# Nanobody recognition of a YCII-related domain

The target is a YCII-related domain-containing protein from Actinomycetes.

Target sequence: MPKYLVLFNQEWVPELTDDDVEAARQRTGPLIAEMEAAGVLICAGGLDDSPAVSVDATTGTPVFTDGPYAETKEHLGGFTAIDVPDLDAARYWGGRIAVACGWPQEVRRFQ

Starting nanobody, numbered sequentially along the chain: QVQLQESGGGLVQPGGSLRLSCAASGTISKFAALGWYRQAPGKERELVASIGGTGATEYAESVEGRFTISRDNVKNTLYLQMNSLKPEDTAMYYCRDFNSGSWGQGTQVTVSS

The two are predicted to dock like this:
Amino acid sequence: MPKYLVLFNQEWVPELTDDDVEAARQRTGPLIAEMEAAGVLICAGGLDDSPAVSVDATTGTPVFTDGPYAETKEHLGGFTAIDVPDLDAARYWGGRIAVACGWPQEVRRFQ
Amino acid sequence: QVQLQESGGGLVQPGGSLRLSCAASGTISKFAALGWYRQAPGKERELVASIGGTGATEYAESVEGRFTISRDNVKNTLYLQMNSLKPEDTAMYYCRDFNSGSWGQGTQVTVSS
């Protein structure tokens, strides 16, 4: 069965009040539980604001650098990985996630 | 293994109504998303409506306001209430379980003046 990633970048999230954040949590929590019960959830998570570390080993040796990989303008904020038959099914859950969060999502298929 | 059987199709005049049913046999998750599709002659099969296990629905723009998807988890049955039918709604209608990917065999809806 194909896998899909429903993701958002930090820059897609509008400025939210504490009340807005809590409301989104109240909507997303039950949705994640529904997806678990449906058997479609692989895993999900928000990424925190801790500084990223990048690593480049294209020369054959890992080189670590503080921060995201050079000059990246958009940064992954969170994701939901799902196990569903096709893009129509993934669009259904992606739409539900977008409504529950209140900000855009992107649906992509794993190889 | 899930088997799906549609019924309720038929011939109706423009403005009329039909109610489609899809009976499931075997195990369907009560939380799985389910959908109705249609395929008109010479066209690709298209998603018409979908519903999650908790009742959250989505509709194609062409049918919003006229069609209503619903489910009865006790009877293991999916429904499509079709009102204000138009000739362009003429198609073979299929139900689908988005969890298993299973399809029904289809039921014909014909809207003709």
């Amino acid at each position: 069965m194909p896998k899909y990633l429903v993701l958002f970048n930090q820059e897609w999230v509008p400025e939210l009040t504490d009340d807005d954040v809590e409301a989104a949590r109240q909507r997303t929590g039950p949705l994640i539980a529904e997806m678990e019960a449906a058997g479609v959830l692989i895993c999900a998570g928000g990424l925190d604001d801790s500084p990223a570390v990048s690593v480049d080993a294209t020369t054959g040796t890992p080189v670590f650098t503080d921060g995201p990989y050079a000059e990246t303008k958009e940064h992954l904020g969170g994701f939901t990985a799902i196990d569903v038959p096709d893009l129509d099914a993934a669009r259904y859950w992606g739409g539900r996630i977008a409504v529950a969060c209140g900000w855009p999502q992107e649906v992509r298929r794993f190889q | 293994q899930v088997q799906l059987q549609e019924s309720g199709g038929g011939l109706v005049q423009p403005g009329g109504s039909l109610r489609l049913s899809c009976a499931a046999s075997g195990t369907i998750s009560k939380f799985a998303a389910l959908g109705w599709y249609r395929q008109a002659p010479g066209k690709e099969r298209e998603l018409v409506a979908s519903i999650g296990g908790t009742g959250a629905t989505e509709y194609a723009e062409s049918v919003e306001g006229r069609f209503t998807i619903s489910r009865d988890n006790v009877k293991n049955t999916l429904y499509l209430q079709m009102n204000s039918l138009k000739p362009e709604d003429t198609a073979m209608y299929y139900c689908r379980d988005f969890n298993s990917g299973s399809w029904g065999q289809g039921t014909q809806v014909t809207v003709s003046s």

All structures and binding effects described here are predicted by computation, and none has been measured.

## The CDR3 and CDR2 loops

The first mutant, p.Arg96Ser + p.Phe98Met, removes a positive charge and an aromatic ring from the binder's CDR3. Neither has a known partner, since the starting design cannot be placed reliably on the target. Predicted affinity is lower. The mutant's position is also uncertain, so no contact can explain the difference, and the starting design remains the running best.

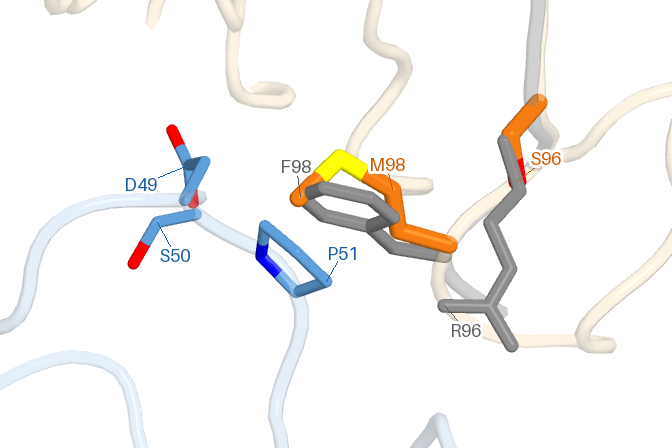
Close-up of p.Arg96Ser + p.Phe98Met near target Asp49, Ser50 and Pro51, with the old binder laid onto the new pose (old side chains gray, new ones orange, target residues blue). Throughout, dashed lines are the polar contacts of just the one model drawn; only those that persist from model to model count as bonds in the text.

In CDR2, p.Ala56Val enlarges an alanine that likewise has no assignable contacts. The modelled interaction gets stronger, and this mutant becomes the running best. A defined binding mode emerges, in which Val56 packs against target Arg96 and its backbone forms a hydrogen bond with target Tyr92. The branched side chain probably helps seat the loop by covering the nonpolar stem of the arginine.

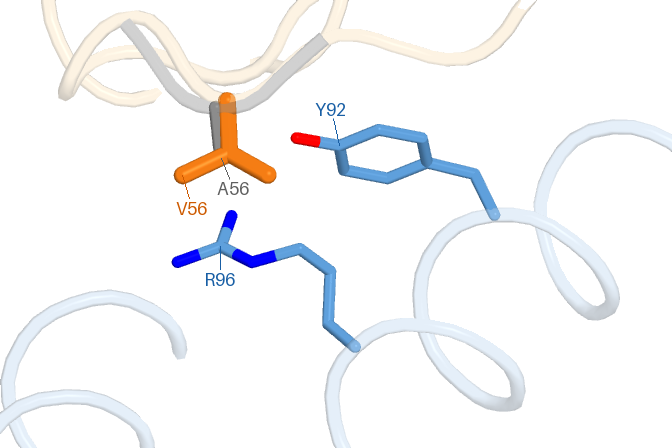
Close-up of p.Ala56Val with target Tyr92 and Arg96.

The pair p.Glu58Gln + p.Arg96His alters two charged binder residues. Glu58 in CDR2 only grazes target Arg91, Tyr92, Gly95 and Arg96, while the binder's own Arg96 forms a salt bridge with target Asp86. The mutant underperforms badly in silico and has no dependable placement. Histidine is shorter than arginine and mostly neutral, so a broken salt bridge is a plausible cause, although the loss of charge at position 58 may contribute.

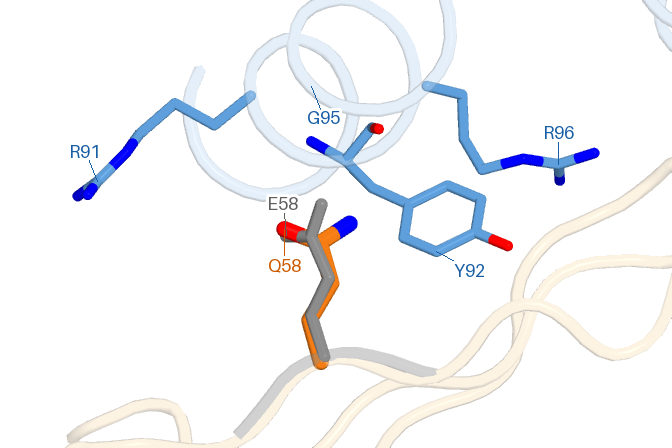
Close-up of p.Glu58Gln with target Arg91, Tyr92, Gly95 and Arg96, the mutant laid onto the earlier design's pose.

## The alanine patch and the surface around Tyr92

Phe31 in the binder's CDR1 rests on Ala37 and Ala38, a small nonpolar patch on a target helix, and Ile51 in CDR2 brushes target Tyr92. Changing both, with p.Phe31Ile + p.Ile51Val, is expected to hurt. Ile31 still covers the alanines and Val51 still brushes the tyrosine, so the contacts offer no explanation. The running best keeps both original residues.

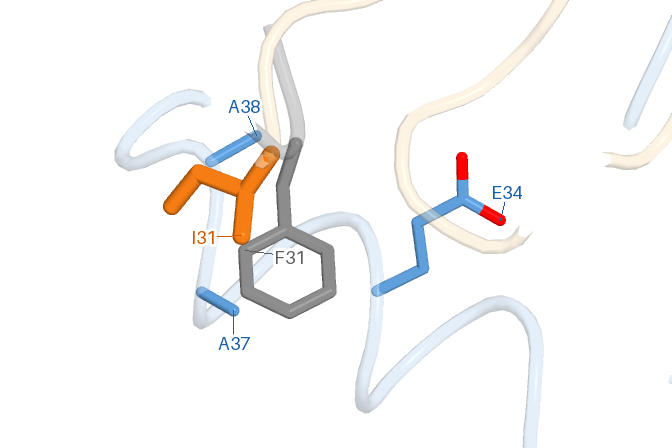
Close-up of p.Phe31Ile with target Glu34, Ala37 and Ala38.

The substitution p.Phe98Val replaces a CDR3 ring that lies against target Asp88, Ala89 and Tyr92. Predicted affinity is much lower, and the binder no longer settles into a clear orientation. Valine is hydrophobic too, but it probably lacks the reach and the broad face needed to span this stretch of helix. Because it is the only change, the loss can be assigned to position 98.

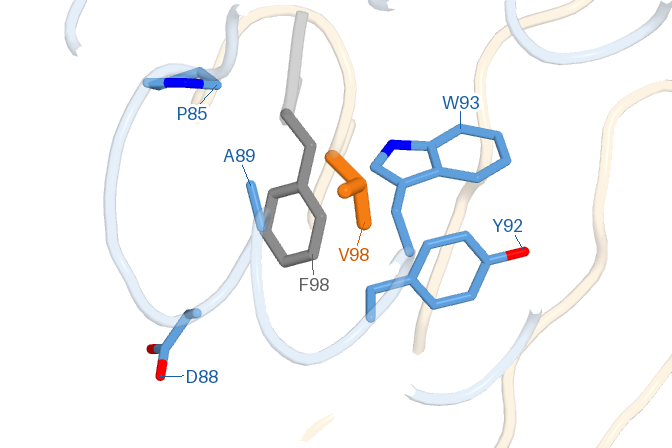
Close-up of p.Phe98Val with target Pro85, Asp88, Ala89, Tyr92 and Trp93.

With p.Phe31Tyr + p.Gly52Asp, the ring on the target's alanine patch gains a hydroxyl, and a CDR2 glycine whose backbone bonds to target Tyr92 gains an acidic side chain. The modelled interaction gets far weaker, and the complex becomes ill-defined. A glycine this close to the target may leave no room for aspartate, but the tyrosine cannot be ruled out as a cause.

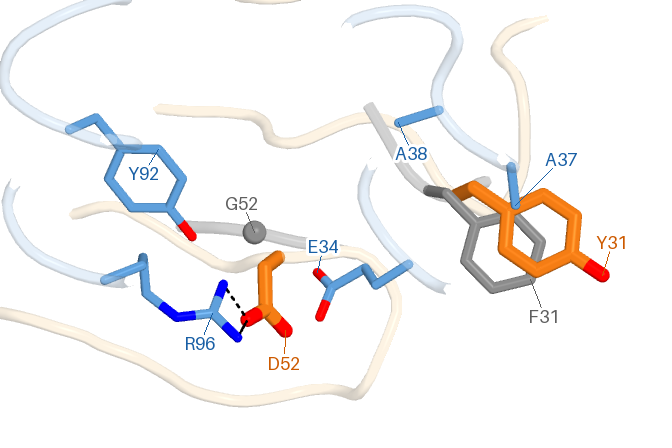
Close-up of p.Phe31Tyr + p.Gly52Asp with target Glu34, Ala37, Ala38, Tyr92 and Arg96.

Binder Ser50, in CDR2, also packs against target Tyr92. Lengthening it through p.Ser50Gln gives a mutant that underperforms in silico. Gln50 keeps the contact, but binder Phe98 loses its own packing on the tyrosine. The larger side chain seems to gain its place at the expense of a more useful neighbour.

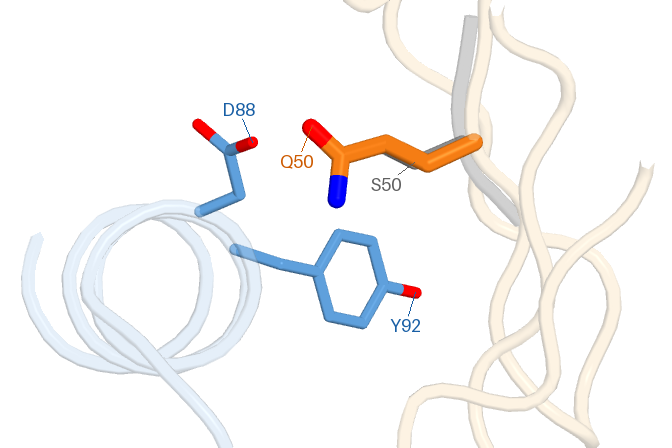
Close-up of p.Ser50Gln with target Asp88 and Tyr92.

Made alone, p.Phe31Ile exchanges the ring over target Ala37 and Ala38 for a branched aliphatic group. Predicted affinity is lower. Isoleucine again touches both alanines, so the reason is not apparent, but this substitution evidently carries a cost without p.Ile51Val. The running best still differs from the start only by Val56.

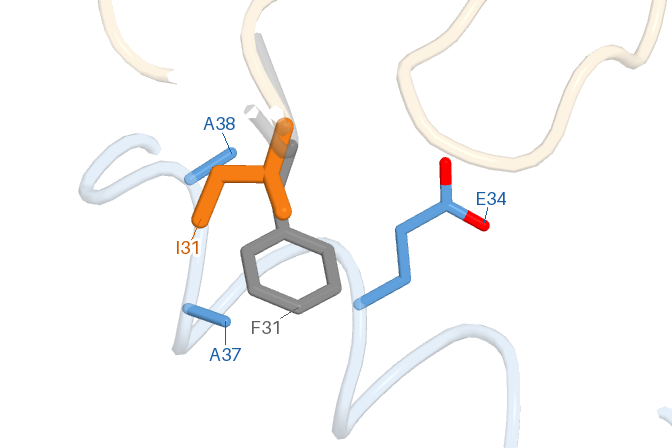
Close-up of p.Phe31Ile with target Glu34, Ala37 and Ala38.

## Position 50 and the edge of CDR1

The mutant p.Ser29Asn + p.Ser50Gly changes a CDR1 serine in marginal contact with target Ala37 and Ala38, along with the serine lying on target Tyr92. It outperforms the running best in silico, and both substitutions are carried forward. Asn29 reaches the backbone of target Ala38 with a hydrogen bond, while Gly50 makes only faint contact with the tyrosine.

Elsewhere, binder Glu58 gains packing and a salt bridge with target Arg96, while hydrogen bonds from framework Tyr37 to target Asp88 and from the Val56 backbone to target Tyr92 disappear. The binder appears to shift its seat. The new amide bond, the extra room around the tyrosine, or both could account for the gain.

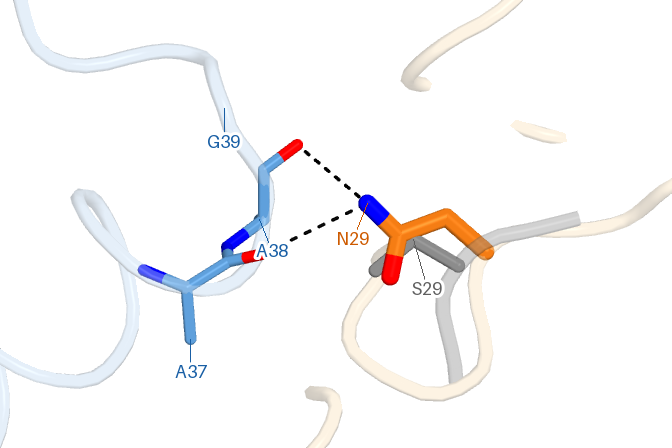
Close-up of p.Ser29Asn with target Ala37, Ala38 and Gly39.

Next, p.Gly50Asn puts a side chain back where glycine only skims target Tyr92. This is expected to hurt severely. Asn50 packs on the tyrosine, binder Asn29 packs on target Ala38, and binder Tyr37 recovers its bond to target Asp88, yet Glu58 loses both its packing and its salt bridge with target Arg96. Together with the glutamine result, this suggests that bulk at position 50 disturbs the fit of surrounding residues. Gly50 stays.

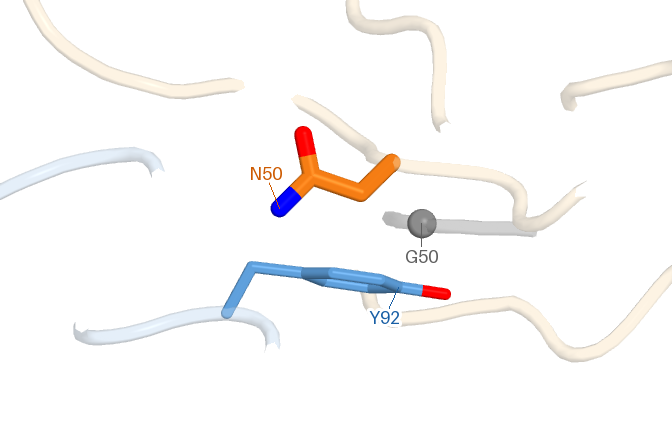
Close-up of p.Gly50Asn with target Tyr92.

## Glu34, the alanine patch and the Pro85–Asp86 loop

Two binder glycines change in p.Gly53Ser + p.Gly101Pro. Gly53 in CDR2 bonds through its backbone to target Glu34, and Gly101 in CDR3 just reaches target Pro85. The modelled interaction gets stronger, making this the running best. Ser53 preserves the backbone bond, and Pro101 packs against Pro85.

The gain comes despite the loss of the binder's hydrogen bonds from Asn29 to target Ala38 and from Gly52 to target Tyr92, and of the Glu58 salt bridge. Ring-on-ring packing may compensate, and replacing flexible glycines may steady the loops, but neither substitution is tested separately.

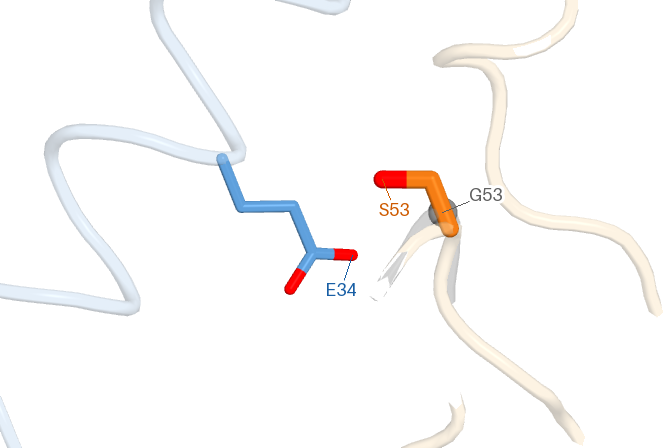
Close-up of p.Gly53Ser with target Glu34.

The combination p.Phe31Ser + p.Glu58Asp shortens the binder residue covering target Ala37 and Ala38 and the one packed on target Arg96. Predicted affinity is about the same, and the running best stands. Ser31 packs only on Ala37, and Asp58 merely grazes target Tyr92 and Arg96. The surrendered contacts apparently contribute little in this background.

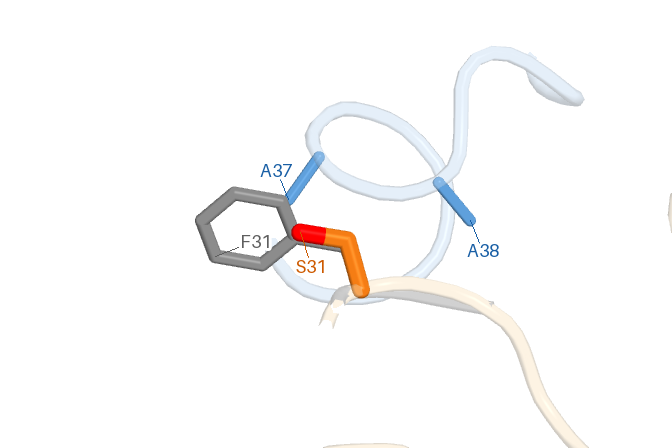
Close-up of p.Phe31Ser with target Ala37 and Ala38.

A charge replaces the ring on the target's two alanines in p.Phe31Glu. The mutant performs on a par with the running best in silico and is not adopted. Glu31 packs on Ala37 alone, perhaps through its methylene groups, with the carboxylate left in water. Why glutamate is tolerated when isoleucine was not is unclear, though the surrounding design has since changed.

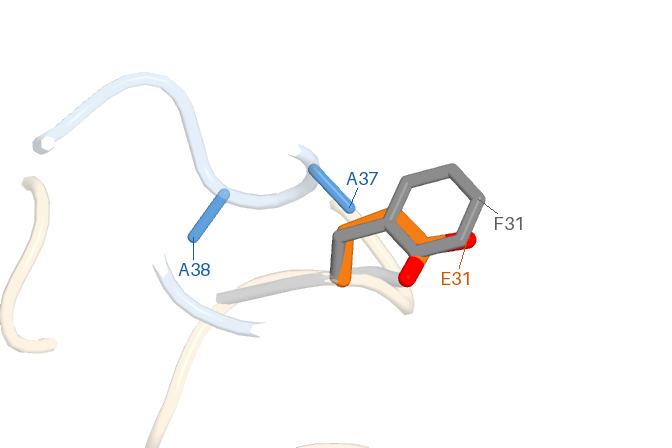
Close-up of p.Phe31Glu with target Ala37 and Ala38.

In CDR3, p.Arg96Lys swaps one positive residue for another at the salt bridge with target Asp86. Predicted affinity is higher, and Lys96 joins the running best. The salt bridge persists, binder Phe98 gains packing on target Asp88, and binder Asn29 regains its bond to the backbone of target Ala38. Lysine keeps the charge that the serine and histidine mutants lacked, and its slimmer tip may let the neighbouring residues settle closer.

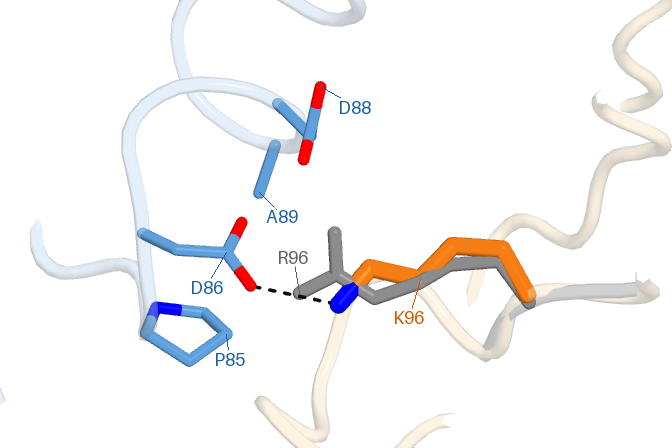
Close-up of p.Arg96Lys with target Pro85, Asp86, Asp88 and Ala89.

## CDR1 and position 58

The substitutions p.Ala32Ser + p.Glu58Asp affect two lightly engaged binder residues: Ala32 brushes target Ala38, and Glu58 now only brushes target Tyr92 and Arg96. The modelled interaction is essentially unchanged. Ser32 has no persistent partner, Asp58 keeps the faint contacts, and the Asn29 hydrogen bond is lost. These peripheral contacts seem to carry little weight, and neither substitution is kept.

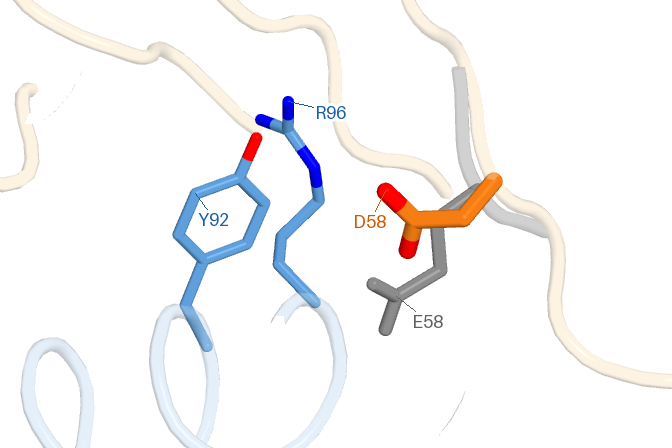
Close-up of p.Glu58Asp with target Tyr92 and Arg96.

With Lys96 in place, p.Phe31Glu again replaces the ring lying over target Ala37 and Ala38. It is expected neither to help nor to hurt. Glu31 retains only Ala37, and binder Asn29 loses its bond to the Ala38 backbone, which suggests that close contact with Ala38 is dispensable here. The running best keeps Phe31.

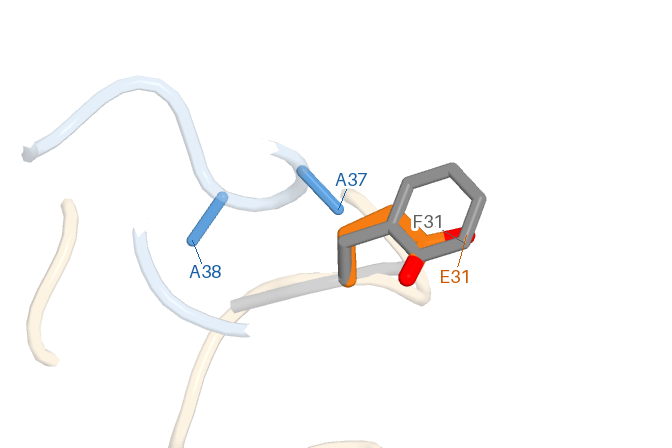
Close-up of p.Phe31Glu with target Ala37 and Ala38.

In p.Phe31Glu + p.Ala32Ser, both the ring on the target's alanine patch and its neighbour, in light contact with Ala38, become polar. Predicted affinity holds roughly level. Glu31 packs on Ala37, Ser32 makes no lasting contact, and the Asn29 bond again disappears. This part of CDR1 appears to tolerate added polarity without profiting from it, and the mutant is set aside.

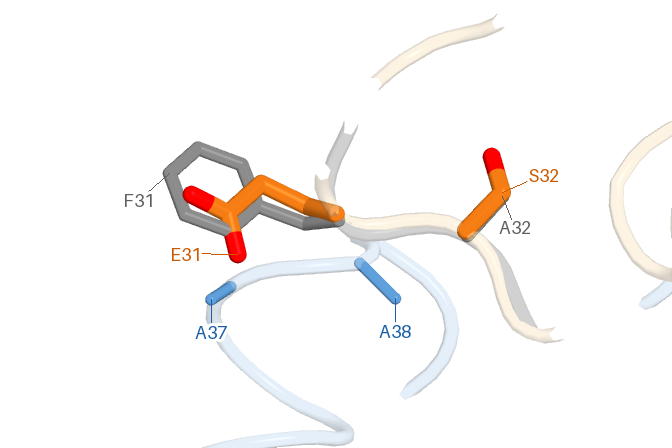
Close-up of p.Phe31Glu + p.Ala32Ser with target Ala37 and Ala38.

On its own, p.Glu58Asp trims a methylene from the binder residue that skims target Tyr92 and Arg96. The mutant roughly matches the running best in silico and does not replace it. Asp58 makes the same light contacts with the same charge, so side-chain length probably matters little at this edge.

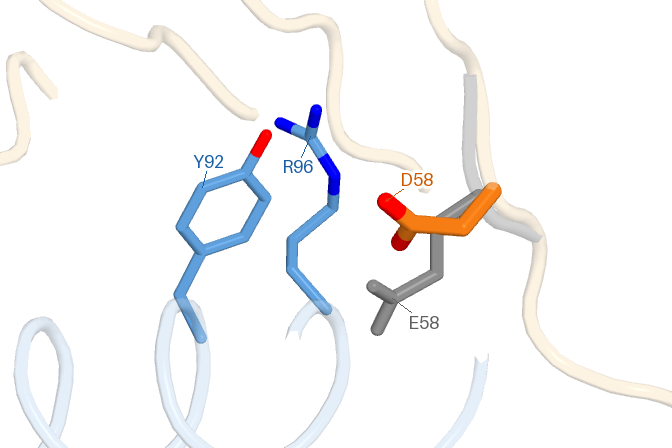
Close-up of p.Glu58Asp with target Tyr92 and Arg96.

## The assembled interface

The best design overall carries p.Ser29Asn + p.Ser50Gly + p.Gly53Ser + p.Ala56Val + p.Arg96Lys + p.Gly101Pro. It outperforms the start by a wide margin in silico and has a well-defined predicted interface.

Final sequence: QVQLQESGGGLVQPGGSLRLSCAASGTINKFAALGWYRQAPGKERELVAGIGSTGVTEYAESVEGRFTISRDNVKNTLYLQMNSLKPEDTAMYYCKDFNSPSWGQGTQVTVSS

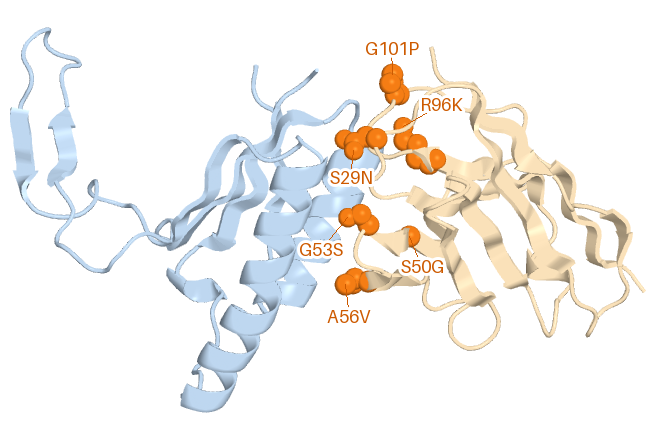
The whole final complex, with the target in pale blue, the binder in pale orange and the side chains that differ from the start as orange spheres.

The predictions favor a binder that covers the target helix running from Asp88 to Arg96. Binder position 98 calls for a large ring such as phenylalanine across target Asp88, Ala89 and Tyr92, and position 56 for a compact hydrophobic group such as valine against target Arg96. Binder Ala33 adds packing on target Tyr92 and Trp93, and binder Tyr37 on target Asp88. Close to Tyr92, the predictions favor minimal bulk, with glycine at binder position 50 and probably at 52, whose backbone bonds to the tyrosine in the final model.

At the adjoining target loop, they favor a positive charge at binder position 96 facing Asp86, with lysine preferred to arginine. Binder Pro101 packs on target Pro85, although its benefit is seen only together with Ser53. On the other target helix, the binder's Ser53 backbone and Thr54 form hydrogen bonds with Glu34, while Asn29 and Asn99 bond to the backbone of Ala38. In the later designs, binder positions 31 and 32 accept the polar residues tried, and position 58 accepts either acid.

The substitutions to avoid, by these predictions, are valine at binder position 98, glutamine or asparagine at 50 and, at least in the early background, isoleucine at 31. Removing the charge at 96 or adding aspartate at 52 also looks risky, though each is seen only alongside another substitution.